Q: The target is the ferrichrome receptor FcuA from Pseudomonadota, possibly just one domain of it.

Target sequence: MSGKEQGKERNRGIEFNAYANLLEGTLRPSFGFTYNKAKLINFPTYADKIVNGIQVTSPRWIAKAAIEWDTPFIKNLTLNSAIQYYGKSYQDAAANYRLPSYTTVDFGAKYIVKVGEKQNVTLRAGIENAFNKYYWQVQRGLYDRSFAVLGMPRTYWANVEYSF

Starting minibinder: GARAARLRAAGRALMARLFAFFPRRGYRARMRVRRRPGDDDDDEDVTVIVTVLPPDRRYLFTFVFEARGANPLRFSLRIIPLG

In silico complex, binder last:
């Protein structure tokens, strides 16, 4: 048994991505989705059992869209938004416990201040999960154990970046 | 260079002052410091994280200072409502 047999994740799926530059590159939408049916093959468990089943850490369907906009009314100001859809997922490999799908929306802004010939200050701020969607995620524990945990709530953030 | 090193040291000192300030006011605070060797010069990657929980426990504040290589320098704040 010395490491010749180890668990594997077999993935079967489709991925699509699209990106555009509109309005002379000032409006940049993007969209992508993945469908991934992952199966655990010969995966060792906490009790040294080998299991085959549905991978329990991610949903089959994930779709994301985002947009960035260099505003015409304020130079060096970029607004952005993103929406993420996560389909149903399973807490257990036998698919007995199903977690509902969810969608979150983010907003953000970036402002660049040129403070010298090579020096910039970039200000960013935003809101993640702007509508405060309560959702569950599957988190892997030790070995093949999984738990449902509450996803991050609406979160506010800001940063200042100095480059020189 | 010497300027980058001074700014990194100033950022670390600022984060240490934040970490020391809050417990004296009844806030719970934790500090984590991560360092990674830099590429071909003396500069290293530094991340300092200070997490603060007010006594009423209604919010979680996370302050992060990051210096990656010689530049840029980044200071961040996240505010997470807990109830």
């Amino acid at each position: 048994m010395s490491g010749k047999e180890q668990g594997k994740e077999r993935n079967r799926g489709i991925e699509f991505n699209a990106y555009a530059n509109l309005l002379e590159g000032t409006l940049r939408p993007s969209f992508g989705f993945t469908y991934n049916k992952a199966k655990l093959i010969n995966f060792p468990t906490y009790a040294d059992k080998i299991v085959n089943g549905i991978q329990v850490t991610s949903p089959r369907w994930i779709a994301k869209a985002a947009i960035e906009w260099d505003t015409p009314f304020i130079k060096n100001l970029t607004l952005n938004s993103a929406i993420q859809y996560y389909g149903k997922s399973y807490q257990d490999a036998a698919a007995n416990y199903r977690l509902p799908s969810y969608t979150t929306v983010d907003f953000g802004a970036k402002y660049i201040v040129k403070v010298g010939e090579k020096q910039n200050v970039t200000l960013r701020a935003g809101i993640e999960n702007a509508f405060n969607k309560y959702y569950w995620q599957v988190q892997r524990g030790l070995y093949d154990r999984s738990f449902a945990v509450l996803g991050m709530p609406r979160t506010y953030w800001a940063n200042v970046e100095y480059s020189f | 260079g010497a300027r980058a090193a001074r700014l990194r040291a100033a950022g670390r000192a600022l984060m240490a002052r934040l970490f020391a300030f809050f417990p004296r006011r009844g806030y719970r605070a934790r500090m984590r410091v991560r360092r990674r060797p830099g590429d071909d010069d003396d500069d290293e990657d530094v991340t300092v994280i200070v997490t603060v929980l007010p006594p009423d426990r209604r919010y979680l504040f996370t302050f992060v200072f990051e210096a990656r290589g010689a530049n840029p320098l980044r200071f961040s704040l996240r505010i997470i409502p807990l109830g």

A: All structures and binding effects here are computed predictions, with nothing measured.

Q: What does R78T/I80Y do to the binder?

A: It brings a large predicted loss. The binder's R78 forms a salt bridge with the target's E128, and I80 rests against the target's M152, P153 and T155. The variant has no reliable placement, so the lost charge, the bulkier tyrosine or both could be responsible.

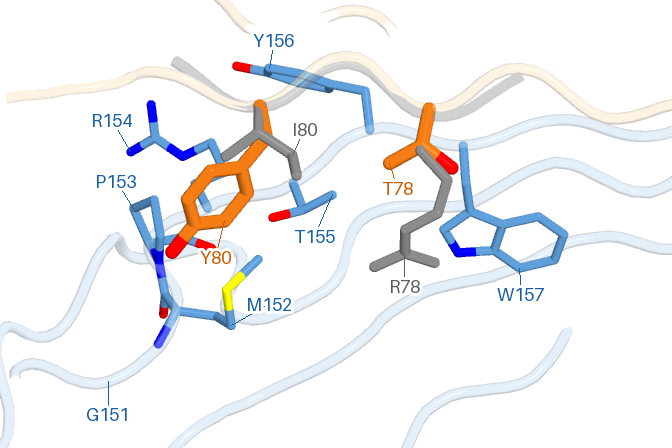
R78T/I80Y laid onto the earlier pose near target M152, P153 and T155, with old side chains gray, new ones orange and target residues blue. Only one of the repeated predictions is pictured each time, with dashes for its possible hydrogen bonds; some don't hold up in repeat predictions, and the text doesn't count them.

Q: How does A70S/F75L compare with the start?

A: It scores above it and becomes the current lead. Loop residue A70 only grazes the target's F164, and serine makes no lasting contact. In the binder's fourth strand, L75 keeps phenylalanine's backbone hydrogen bond with the target's V160, while nearby R74 now also leans on the target's E161. These small differences do not clearly explain the gain.

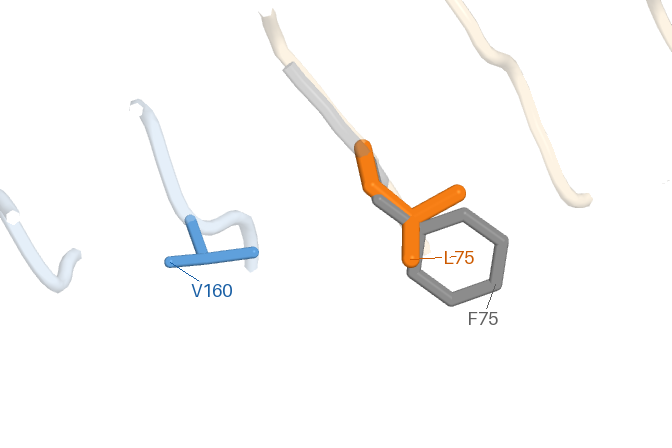
F75L beside target V160.

Q: What about L7Q/L77R?

A: This is expected to reduce affinity sharply. L7, in the binder's first helix, touches the target's Y162, and L77 pairs its backbone with the target's A158. With glutamine and arginine, the binding arrangement is uncertain. One or both sites may need a nonpolar side chain.

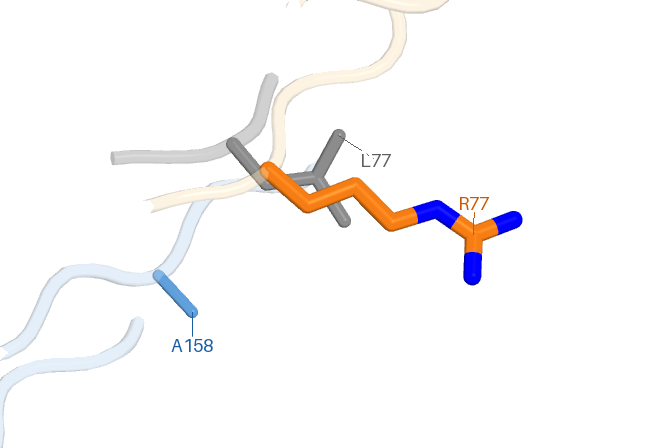
L77R laid onto the earlier pose near target A158.

Q: And R74K/R78F?

A: The pair scores far below the current lead. R74 lies against the target's N159 and E161, forming a salt bridge with the latter despite the like charge of target R124 nearby. Lysine stays positive, but phenylalanine cannot replace R78's bridge to E128. No dependable pose emerges to separate their effects.

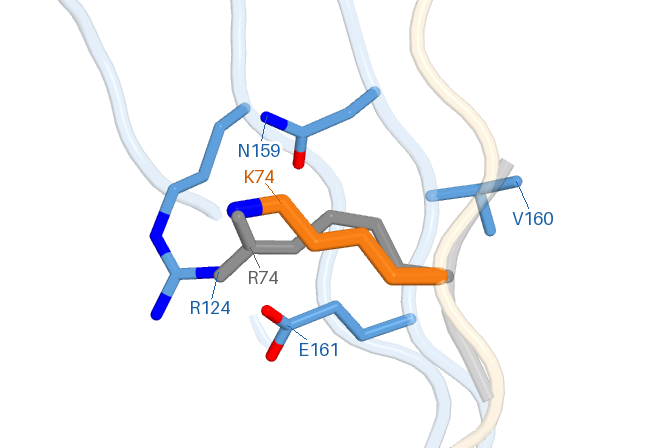
R74K laid onto the earlier pose near target R124, N159 and E161.

Q: How does L7F/L75I fare?

A: It gives a predicted loss. F7 reaches the target's F164 as well as Y162, and I75 preserves the backbone bond to V160, so the contacts offer no clear cause. Touching more of the target does not guarantee a better design.

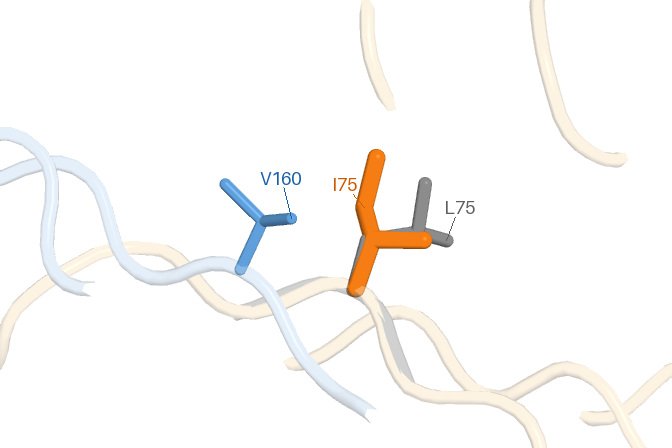
L75I beside target V160.

Q: What follows from R74N/L75K?

A: Predicted affinity falls steeply, and the binder cannot be placed with confidence. Asparagine lacks the charge for R74's salt bridge to E161, while lysine puts a charge where leucine pairs with the target's nonpolar V160. Either might be costly.

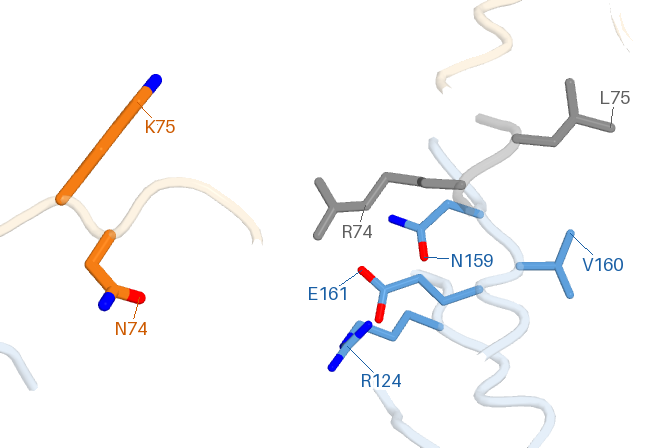
R74N/L75K laid onto the earlier pose near target R124, N159, V160 and E161.

Q: The next step is R78N/P81L. What happens?

A: A large predicted loss results, with the binder in a different pose. N78 hydrogen-bonds to the target's N159 instead of bridging to E128. P81 only brushes the target's P153, R154 and Y156, whereas L81 lies against Y156 and bonds to its backbone. This suggests the strand has slipped into a less favorable alignment.

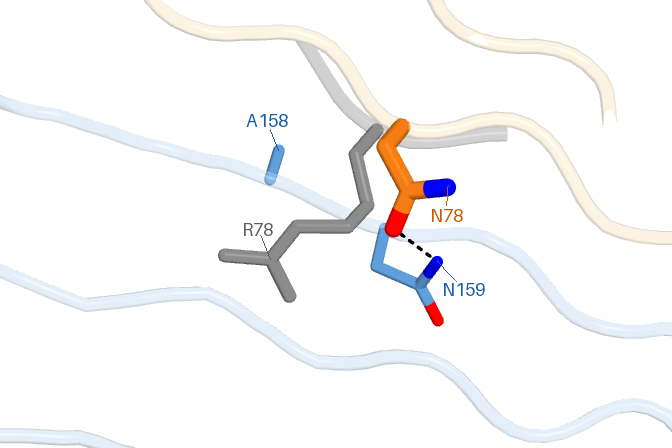
R78N near target A158 and N159, with the old binder laid onto the new pose.

Q: Where does L75F/R78Q land?

A: It scores below the current lead. The restored F75 keeps the backbone bond to V160, and Q78 touches the target's T155 but has no salt bridge to E128. Losing that bridge is a plausible cause, although this step also undoes part of the earlier gain.

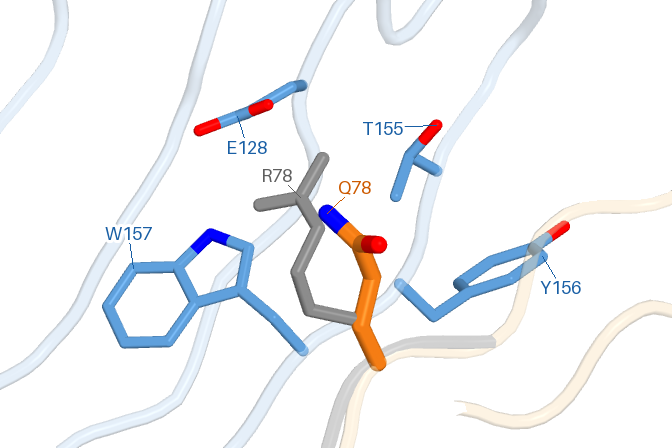
R78Q near target E128, T155, Y156 and W157.

Q: What is the effect of T47A/L77P?

A: Affinity is expected to drop greatly, and no trustworthy pose is found. T47, in the binder's second strand, has no stable contact with the target, but L77 pairs with A158. Proline lacks a backbone NH and fits strands poorly, making it the likelier cause, though T47A could affect the fold.

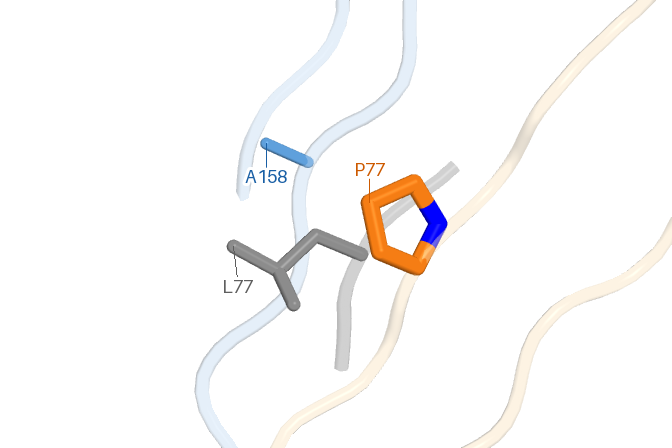
L77P near target A158.

Q: And R74Q/R78Y?

A: The result is a predicted loss. Q74 hydrogen-bonds to N159 and still touches E161, Y78 lies against the target's T155 and W157, and the binder's S76 gains a hydrogen bond to N159. These neutral contacts apparently fail to make up for the arginines' salt bridges to E161 and E128.

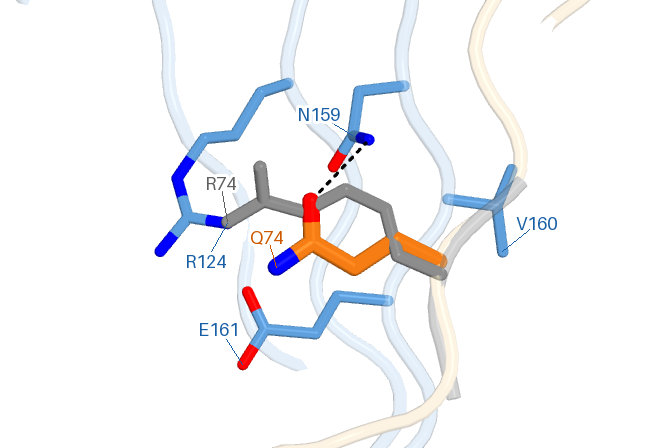
R74Q near target R124, N159 and E161.

Q: What does S76E/P81D do?

A: It is expected to enhance affinity and becomes the current lead. S76 hardly reaches the target, whereas the longer E76 rests on N159 and hydrogen-bonds to it. D81 replaces proline's glancing contacts with a backbone hydrogen bond and a salt bridge to the target's R154. Freeing the backbone NH and supplying an opposite charge plausibly secure this end of the strand, though neither change is tested alone.

Elsewhere, the binder's N71 picks up contact with F164, including a hydrogen bond to its backbone, and R78 touches T155. R74 loses its bridge to E161, so that interaction appears dispensable here.

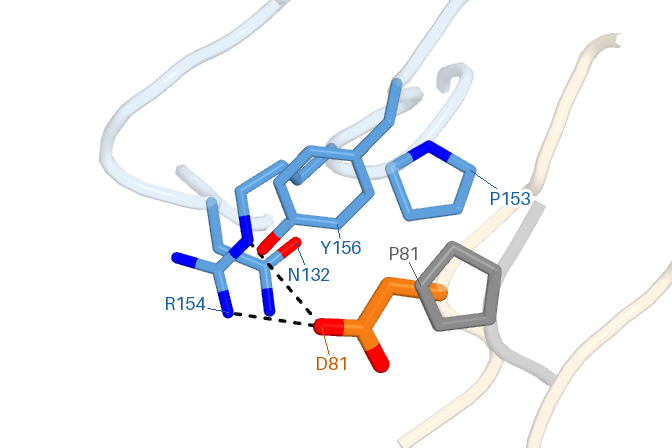
P81D near target N132, P153, R154 and Y156.

Q: How about P72R/L73V?

A: This yields a predicted gain and takes over as the current lead. P72 sits against the target's E161 and S163, while R72 forms a salt bridge with E161. V73 keeps the backbone bond to Y162, its side chain now meeting Y162 where leucine meets F164. N71 also pairs backbone to backbone with F164. Charge matching, proline removal and valine's preference for strands could each contribute.

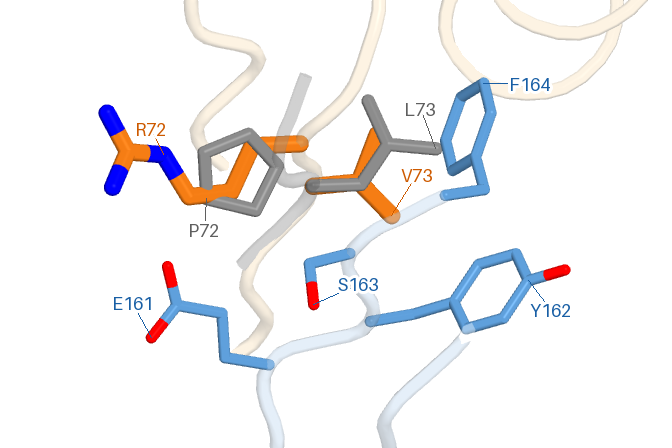
P72R/L73V near target E161, Y162, S163 and F164.

Q: What comes of L75Y/I79V?

A: Predicted affinity is essentially unchanged, so the current lead stays. Y75 adds side-chain contact with V160 while keeping the backbone bond. V79, like isoleucine, lies against the target's Y156 and pairs with its backbone. R72's close contact shifts from E161 to S163. The preserved strand pairing may explain the tolerance.

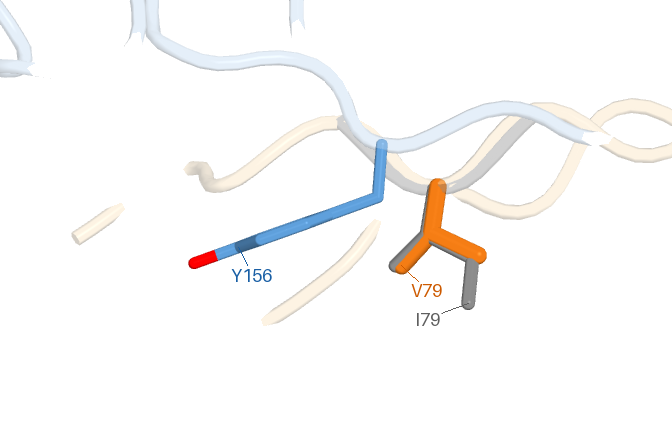
I79V beside target Y156.

Q: And R72Q/I79L?

A: It scores about level with the current lead and is not kept. Q72 trades the salt bridge to E161 for a hydrogen bond, suggesting that a positive charge is optional there. L79 keeps its backbone bond to Y156 but loses the side-chain contact, while the binder's Y59 now touches that residue.

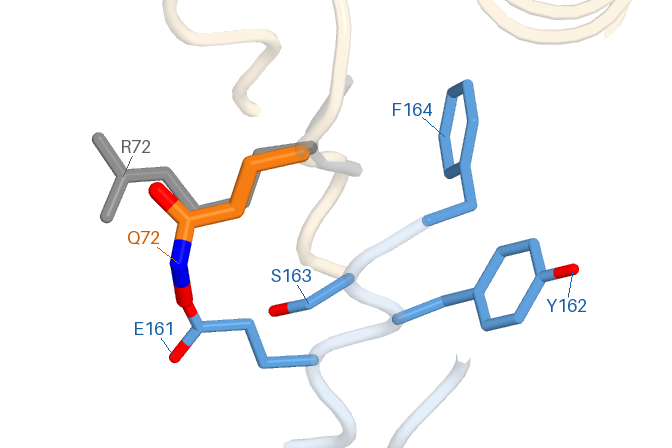
R72Q near target E161, Y162 and S163.

Q: What does E76H/I80V do?

A: It makes little predicted difference, and the current lead stands. H76 retains the hydrogen bond to N159 and also touches W157. The smaller V80 still meets M152 and P153 but no longer reaches T155. Both changes may be mild, or their effects may cancel.

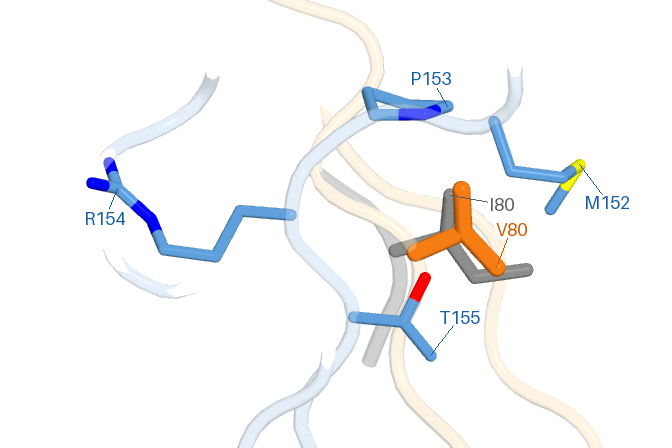
I80V near target M152, P153 and T155.

Q: Which design is best overall?

A: The one carrying A70S/P72R/L73V/F75L/S76E/P81D. It scores far above the start, and its interface is predicted with confidence.

Final sequence: GARAARLRAAGRALMARLFAFFPRRGYRARMRVRRRPGDDDDDEDVTVIVTVLPPDRRYLFTFVFEARGSNRVRLELRIIDLG

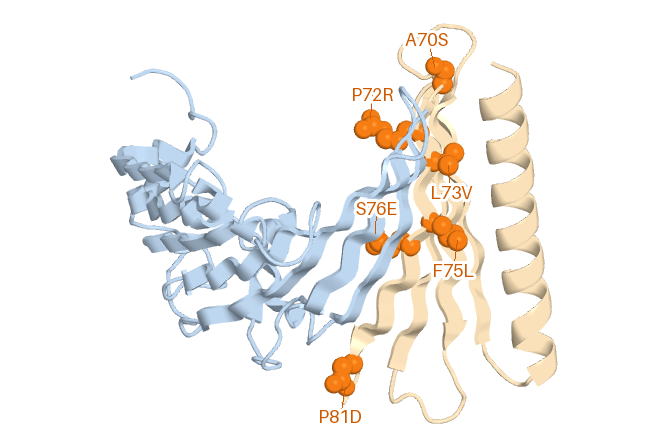
The final complex, with the target pale blue, the binder pale orange and side chains that differ from the start as orange spheres.

Q: What does this target want from a binder?

A: The predictions favor a strand running antiparallel to the target's terminal strand. Binder positions 71, 73, 75, 77, 79 and 81 pair their backbones with target F164, Y162, V160, A158, Y156 and R154, respectively. From the first helix, R3, A4 and L7 cover the aromatic Y162 and F164, with R3 hydrogen-bonding to Y162.

The favored side chains are arginine at 78 for target E128, aspartate at 81 for R154, arginine or glutamine at 72 for E161, and a hydrogen-bonding residue such as glutamate or histidine at 76 for N159. R74 lies across N159 and E161 and is best retained. Aliphatic residues suit 73, 77, 79 and 80, the last facing M152 and P153, while 75 accepts leucine or tyrosine.

The predictions argue against proline within the pairing strand, charges at 75 or 77, and replacing L7 or R78. Every step replacing R78 scores lower, but since all changes come in pairs, these single-position preferences remain inferences.